# A minibinder against a shikimate kinase

The target was shikimate kinase from Candidatus Amesbacteria.

Target sequence: MKHTKPKIILFGPPAVGKTHIGKLLAKESGLTFYDGDNEMTPHERGLVSRGQWDDKNRQTLLTRMAQTINQLDSNSPKGVVISVALTRQWMREFLNDQCGPLNFVLVRSSLLNNELENLVSTRHHEGHPITVESFRKFTSQFESPAIPHLTLDNPQDENQEHILKDRIHQLMKQLSITD

Starting binder sequence: NEFLEFLERGDLEGARRYLAMLLLGGDESQFDESDPSSRAALDLVREIADKGLSAEELYSIRVNFLVFKSNVQDEDGSVSREKLEAFAESIRSR

Predicted starting complex, target first:
């Protein structure tokens, strides 16, 4: 059993529900939840939307994010959970070097790819900025993890929230988190 | 980067301006005073400026806001006026 409080990274491709899982895990465990995408400035968001987001920008963002994670860790008696895509393998390694040790959890969707695309399309028509085309692009850029990690499958179905909650509790057990 | 650099060199006005941009979700030049969400963010920024907060207190507010936003933001990443006012109240009650 580990004696240190957890620093959990929920990472994965777009639209798999990382933020929802982070909120639920925080609620069930008492961890502090932080959505890593909130570190991004409006200028940086503009670069992403214009296709100008590169590795130099990613490193600048992750440097700031690591500082935030270190501050949260200092101020969170039970630990922290962060949601962030970490599309490239080097990003995962960099973040771990800057504010680790981290507990990586890959979030995957239980939806078939066409079902996930339909979900993205529906949300876009409701005002969500992500198009199916950008979803496909970001998903194709997601590199297979080459670091130790756990996996959490998200049903992404309102009628199966109890199943997701059960999986969250199994994850807590795997991470030695007491409720 | 910029926020911590402002704090390190004692540029509290720069740090406060950075916080304003964070709370407004963008550039102050795009701020619309007639929008209730913009007004709530502006009121909080003015309150922060009036208190004469230390570098450590400013950094703490930034981190607290990022956590708050993470938990309450709408799907488009925005925070409504009601929620900004709730954040301001949580800071006042400390």
């Amino acid at each position: 059993m580990k004696h240190t409080k957890p620093k959990i990274i929920l990472f994965g491709p777009p639209a798999v529900g990382k933020t929802h899982i982070g909120k639920l895990l925080a609620k069930e465990s008492g961890l502090t939840f932080y959505d890593g995408d909130n570190e991004m400035t409006p200028h940086e968001r503009g670069l992403v939307s214009r296709g100008q987001w590169d590795d130099k920008n990613r490193q600048t963002l992750l440097t700031r994010m690591a500082q935030t994670i270190n501050q949260l860790d200092s101020n969170s008696p039970k630990g922290v959970v962060i949601s962030v895509a970490l599309t490239r393998q080097w990003m995962r390694e960099f973040l771990n070097d800057q504010c680790g040790p981290l507990n990586f959890v890959l979030v995957r969707s239980s939806l078939l790819n066409n079902e996930l695309e339909n979900l993205v399309s529906t949300r876009h028509h409701e005002g969500h900025p992500i198009t199916v085309e950008s979803f496909r692009k970001f998903t194709s850029q997601f590199e297979s993890p080459a670091i130790p990690h756990l996996t959490l499958d998200n049903p992404q179905d309102e009628n199966q929230e109890h199943i997701l909650k059960d999986r969250i509790h199994q994850l807590m057990k795997q991470l030695s988190i007491t409720d | 980067n910029e926020f911590l650099e402002f704090l390190e060199r004692g540029d509290l006005e720069g740090a406060r301006r950075y916080l304003a941009m964070l709370l407004l979700g963008g550039d102050e030049s795009q701020f619309d005073e007639s929008d209730p969400s913009s007004r709530a963010a502006l009121d909080l920024v003015r309150e922060i400026a009036d208190k004469g907060l230390s570098a450590e207190e400013l950094y703490s507010i930034r981190v607290n806001f990022l956590v708050f936003k993470s938990n309450v933001q709408d799907e488009d990443g925005s925070v409504s006026r009601e929620k900004l006012e709730a954040f301001a109240e949580s800071i006042r009650s400390r």

Every structure and outcome described here was computed, and none rests on a binding measurement.

## The binder's fourth helix

The first variant, Val63Met, had much weaker predicted binding than its parent, the starting design. Val63, in the binder's fourth helix, had packed against the target's Gln71 and Leu72, whereas the variant found no reliable placement. Methionine is also nonpolar but reaches farther, which suggested limited room here.

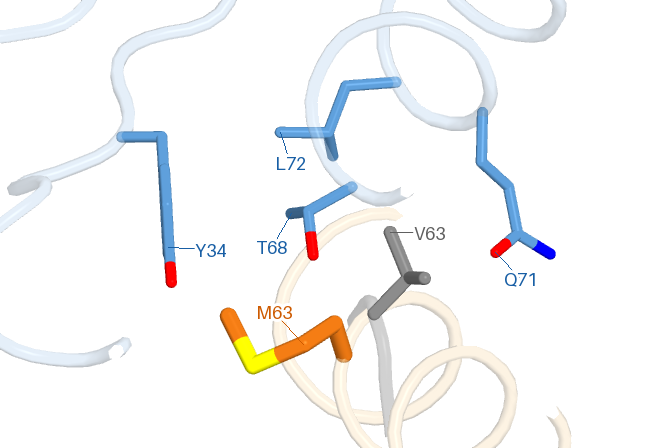
Val63Met beside target Tyr34, Thr68, Gln71 and Leu72, with old side chains gray, new ones orange and target residues blue. Here and below, any dashes link polar atoms that lie close in one sampled model; the description keeps to bonds found in a majority of the models.

Leu22His, Gly26Val, Lys69Thr and Asn71Gln together weakened predicted binding sharply. The first two positions had only grazed the target, but Lys69 had hydrogen-bonded to target Asn38, and Asn71 to target Lys23 and the Phe33 backbone. Shortening one polar side chain and lengthening the other may have misaligned these bonds.

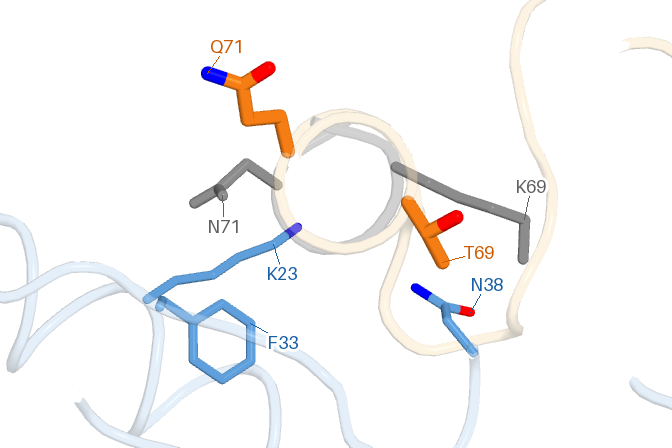
Asn71Gln and Lys69Thr overlaid on the parent's pose, near target Lys23, Phe33 and Asn38.

Predicted binding was also far weaker with Lys69Arg, Ser70Asn and Glu75Ala. The binder's Ser70 had nestled against target residues 33–35, hydrogen-bonding to the Asp35 backbone and to Asn38. Asparagine may have been too large for that niche, although the accompanying mutations could have contributed.

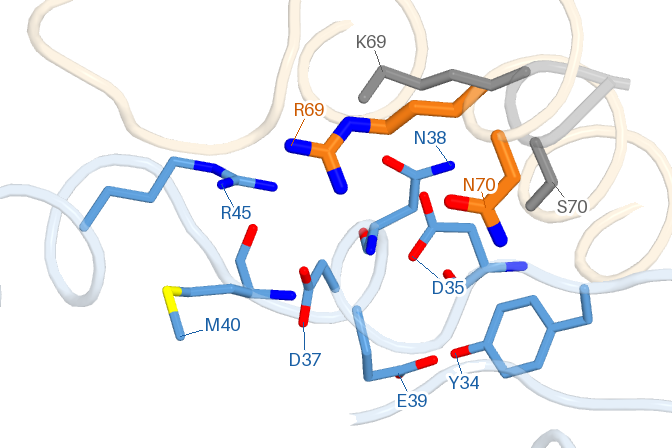
Ser70Asn and Lys69Arg overlaid on the parent's pose, near target Tyr34, Asp35, Asn38 and Arg45.

A variant combining Asp35Glu, Lys69Arg and Lys83Asp was predicted to bind more weakly. Of these binder positions, only 69 had made steady contact. Arginine kept the charge, but its broad tip may have fitted target Asn38 poorly or been repelled by nearby target Arg45.

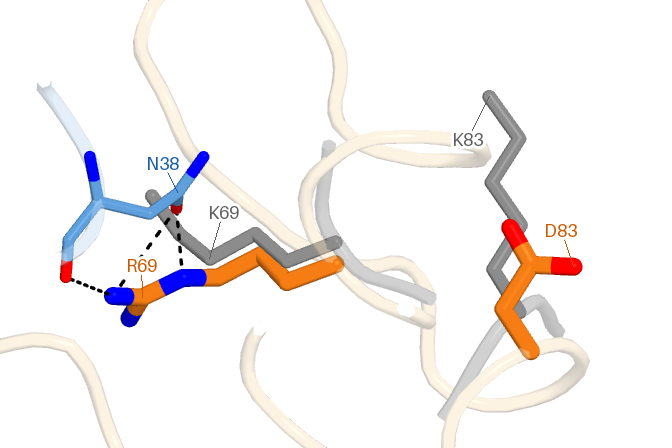
Lys69Arg and Lys83Asp, with target Asn38.

Tyr18Phe, Tyr59Arg and Gln73Phe gave much weaker predicted binding. The binder's Tyr18 was marginal, but Tyr59 had packed on target Gln71 and hydrogen-bonded to the Gln67 backbone. Gln73, just beyond the helix, had bonded to target Asp35 and Asn38, which a phenylalanine ring cannot do. Either loss could have mattered.

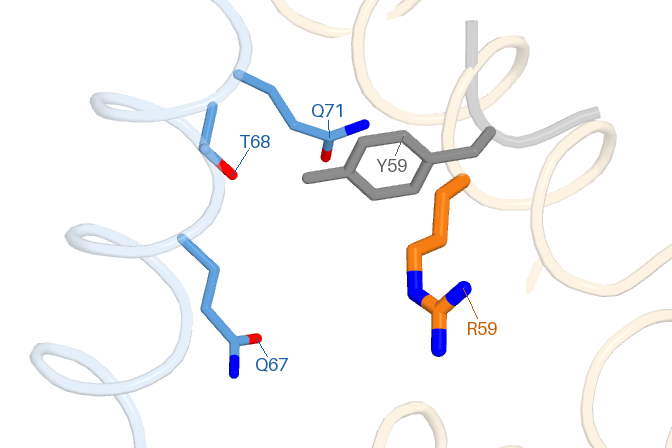
Tyr59Arg beside target Gln67, Thr68 and Gln71.

With Leu22Phe, Tyr59Asn and Arg62Phe, predicted binding fell steeply. The binder's Arg62 had formed a salt bridge with target Glu39 and a hydrogen bond with Thr68. Phenylalanine could supply neither, and asparagine at 59 was probably too short to replace tyrosine. No dependable pose emerged for this or any preceding variant.

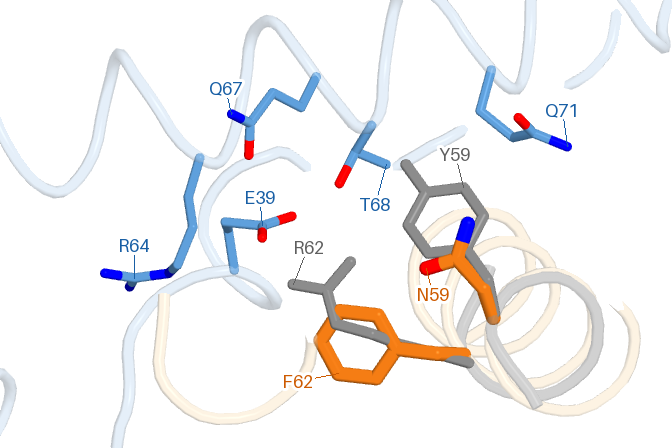
Arg62Phe and Tyr59Asn overlaid on the parent's pose, near target Glu39, Gln67, Thr68 and Gln71.

## The binder's scaffold and contact face

Gln30Leu, Ser34Ala, Ala40Glu and Phe68Tyr strengthened predicted binding, and this variant became the parent. None of these binder positions touched the target steadily, before or after, although Val63 gained packing against target Thr68. The effect was presumably indirect and could not be assigned to one mutation.

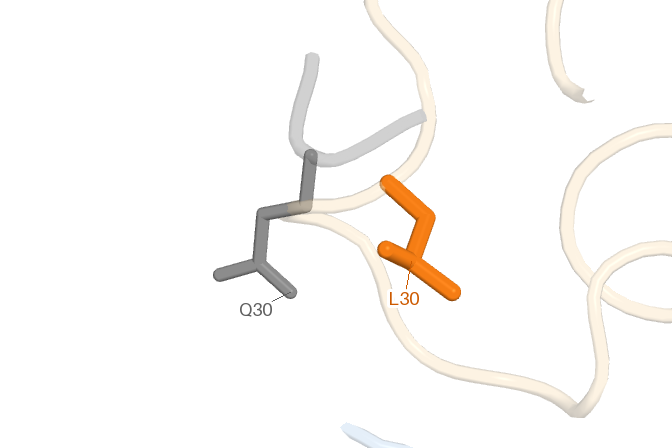
Gln30Leu, with no target residue close enough to draw.

The combination of Leu4Phe, Arg62Ile and Leu66Ile bound far more weakly in prediction, without a settled pose. Isoleucine at 62 could not pair with target Glu39. The binder's Leu66 had packed against target Tyr34 and Asn38, and a side chain branching nearer the backbone may have fitted less well.

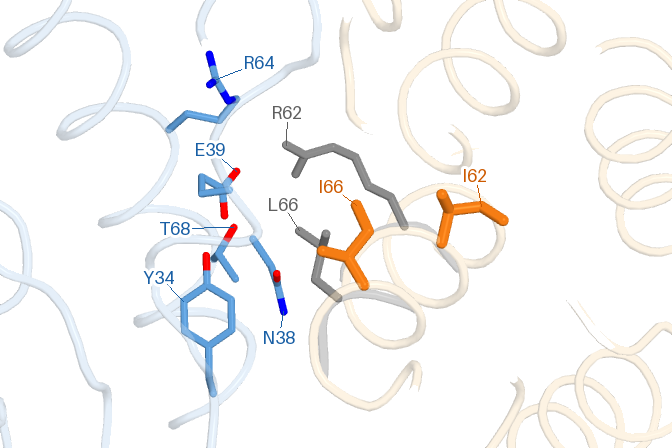
Leu66Ile and Arg62Ile overlaid on the parent's pose, near target Tyr34, Asn38 and Glu39.

Much weaker predicted binding followed Asn1Met, Leu4Phe, Leu66Ala and Ser70Gln, again with no reliable placement. Alanine probably left a gap against target Tyr34, while glutamine may have crowded the site that held serine. The first two mutations also altered the binder's edge beside target Arg64.

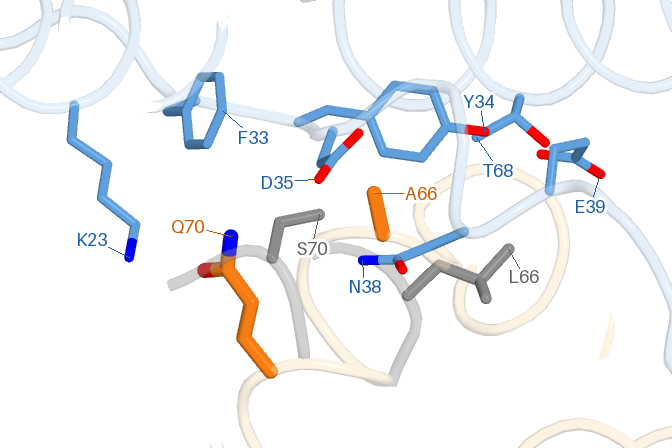
Ser70Gln and Leu66Ala overlaid on the parent's pose, near target Phe33, Tyr34, Asp35 and Asn38.

Asp27Glu, Leu66Ile, Lys69Glu and Asp76Tyr left predicted binding far weaker and the pose uncertain. Binder positions 27 and 76 had little or no contact, whereas Leu66 and Lys69 both lay against target Asn38. Glutamate could not donate lysine's hydrogen bond and brought negative charge toward a region containing target Asp35 and Glu39.

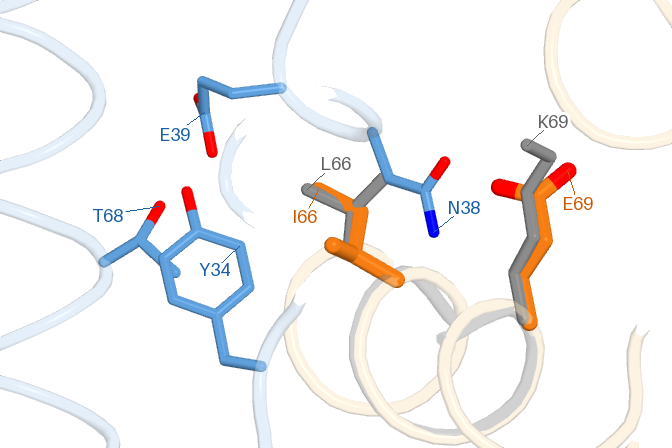
Leu66Ile and Lys69Glu beside target Tyr34, Asn38 and Glu39.

Leu4Asp alone greatly weakened predicted binding. Leu4, in the binder's first helix, had packed on target Arg64. Aspartate might have paired with that arginine, yet no credible pose appeared. The leucine's nonpolar bulk apparently mattered more, either for this contact or for the binder's own fold.

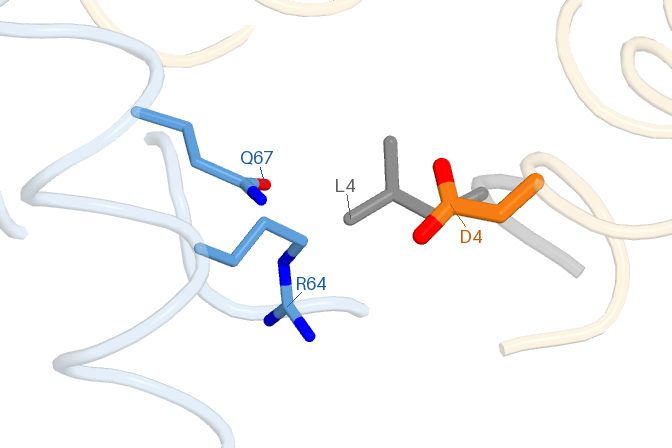
Leu4Asp overlaid on the parent's pose, near target Arg64 and Gln67.

Predicted binding was stronger with Leu53Ala, which was carried forward. Neither residue at this binder loop position contacted the target steadily, and binder Leu66 even lost its packing on target Tyr34. The contacts did not explain the gain.

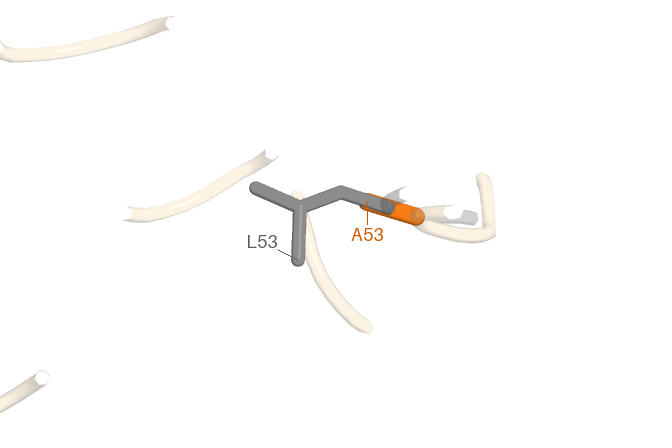
Leu53Ala, with no target residue in drawing range.

Leu4Phe, Arg62Ala, Lys69Ala and Lys83Asp produced a large drop in predicted binding and no trustworthy pose. The alanines removed the groups that had bonded to target Glu39 and Asn38. Any relief of repulsion from target Arg64 and Arg45 was evidently insufficient in this combination.

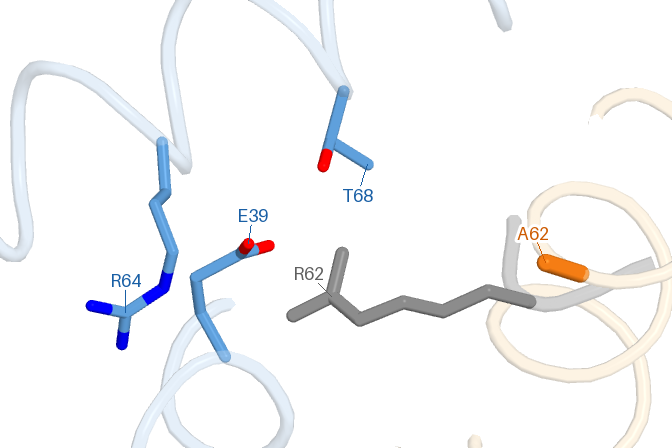
Arg62Ala beside target Glu39, Arg64 and Thr68.

For Ala15Gly, Arg16Tyr and Val45Ile, predicted binding was much weaker. These positions, in the binder's second and third helices, made no steady target contact in either form. Binder Leu66 regained target Tyr34, but Tyr59 lost its hydrogen bond to the target's Gln67 backbone. Glycine may have loosened the second helix and shifted the binding face.

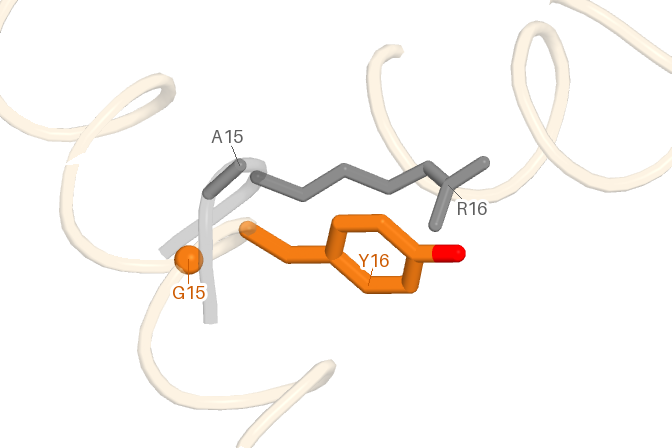
Ala15Gly and Arg16Tyr, with no target residue near enough to show.

## The surface around target Gln71 and Asn38

Gly14Glu, Val45Ile and Ser60Asp made predicted binding stronger, giving a new parent. The binder's Ser60 had only brushed target Gln71, whereas Asp60 hydrogen-bonded to both Gln71 and Asn75. A carboxylate is a good acceptor for such amides, making this the likeliest explanation. However, no variant isolated it, and replacing Gly14, away from the interface, may have steadied the second helix.

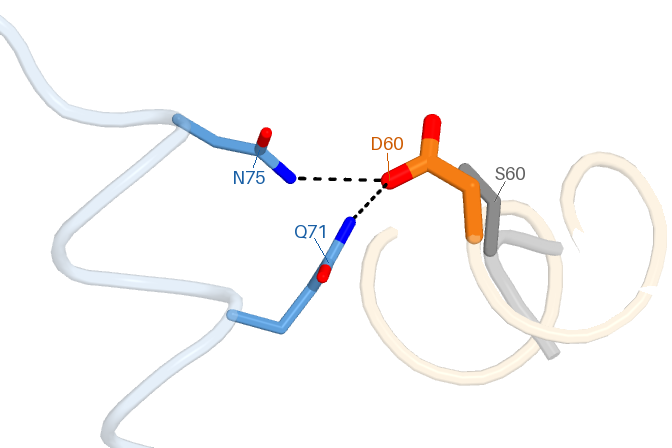
Ser60Asp beside target Gln71 and Asn75.

Val63Ser, Val67Ile, Lys69Arg and Glu75Gln were together predicted to bind much more weakly, with no clear placement. The binder's two valines had flanked target Leu72, with Val67 also touching Thr32. Serine offered less nonpolar surface and isoleucine more bulk. Taken with Val63Met, this suggested a patch sensitive to size in both directions.

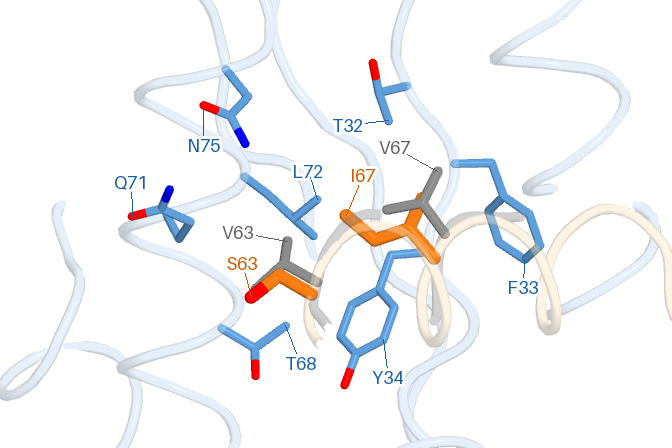
Val67Ile and Val63Ser overlaid on the parent's pose, near target Thr32, Gln71 and Leu72.

Predicted binding became far weaker with Asn64Thr, Leu66Gln, Lys69Asp and Asn71Asp, and the pose was again unresolved. Glutamine put a polar group where leucine had packed on target Tyr34. Aspartate at 69 was probably too short to lie along target Asn38, and at 71 it lacked the amide that may have donated the bond to the target's Phe33 backbone.

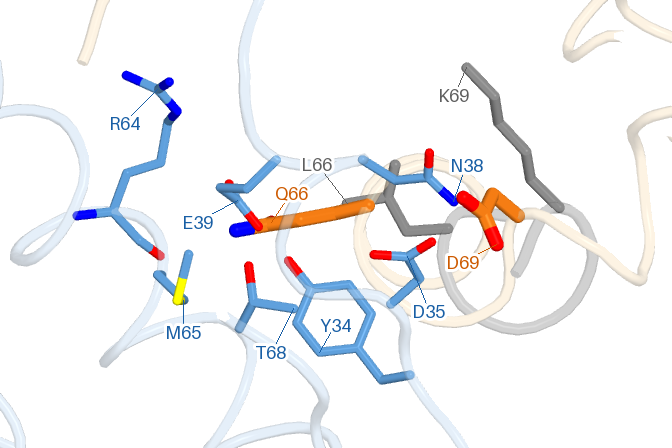
Leu66Gln and Lys69Asp overlaid on the parent's pose, near target Tyr34, Asp35, Asn38 and Glu39.

Tyr59Glu, Asn71Trp and Gln73Val likewise gave far weaker predicted binding and no secure pose. All three original side chains belonged to residues hydrogen-bonded to the target, at the Gln67 backbone, the Phe33 backbone, and Asp35 and Asn38, respectively. Losing a ring at one end of the binding helix and two amides at the other probably loosened both ends.

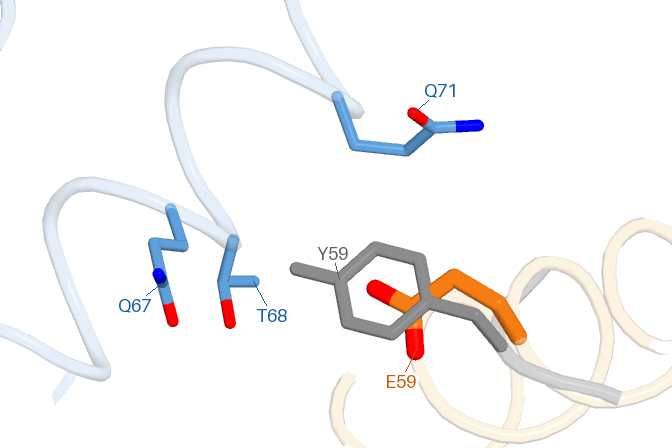
Tyr59Glu overlaid on the parent's pose, near target Gln67, Thr68 and Gln71.

## The whole interface

The best design carried Gly14Glu, Gln30Leu, Ser34Ala, Ala40Glu, Val45Ile, Leu53Ala, Ser60Asp and Phe68Tyr. Its predicted binding was much stronger than that of the starting design, and its interface was modelled with confidence.

Final binder sequence: NEFLEFLERGDLEEARRYLAMLLLGGDESLFDEADPSSREALDLIREIADKGASAEELYDIRVNFLVYKSNVQDEDGSVSREKLEAFAESIRSR

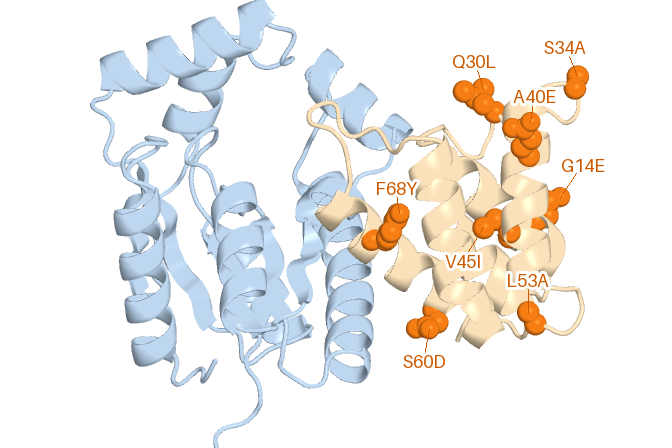
The final complex, with the target pale blue, the binder pale orange and side chains differing from the start as orange spheres.

The predictions favored a binder whose fourth helix presented compact nonpolar side chains at the center: Val63 and Val67 around target Leu72, and Leu66 against target Tyr34 and Asn38. At one end, they favored Tyr59 against target Gln67 and Gln71, an acceptor such as Asp60 for target Gln71 and Asn75, and a positive Arg62 for target Glu39. At the other, they favored Lys69 along target Asn38, a small Ser70 against the target's 33–35 strand, and hydrogen-bonding amides at binder positions 71 and 73.

Methionine at binder position 63 and aspartate at 4 were each disfavored alone. Larger residues at 70, loss of the charge at 62 and any tested replacement of Leu66 or Lys69 fared poorly too, though only in combinations. The gains came from keeping the established contacts largely intact while adjusting the binder's rim and scaffold, where outcomes could still go either way.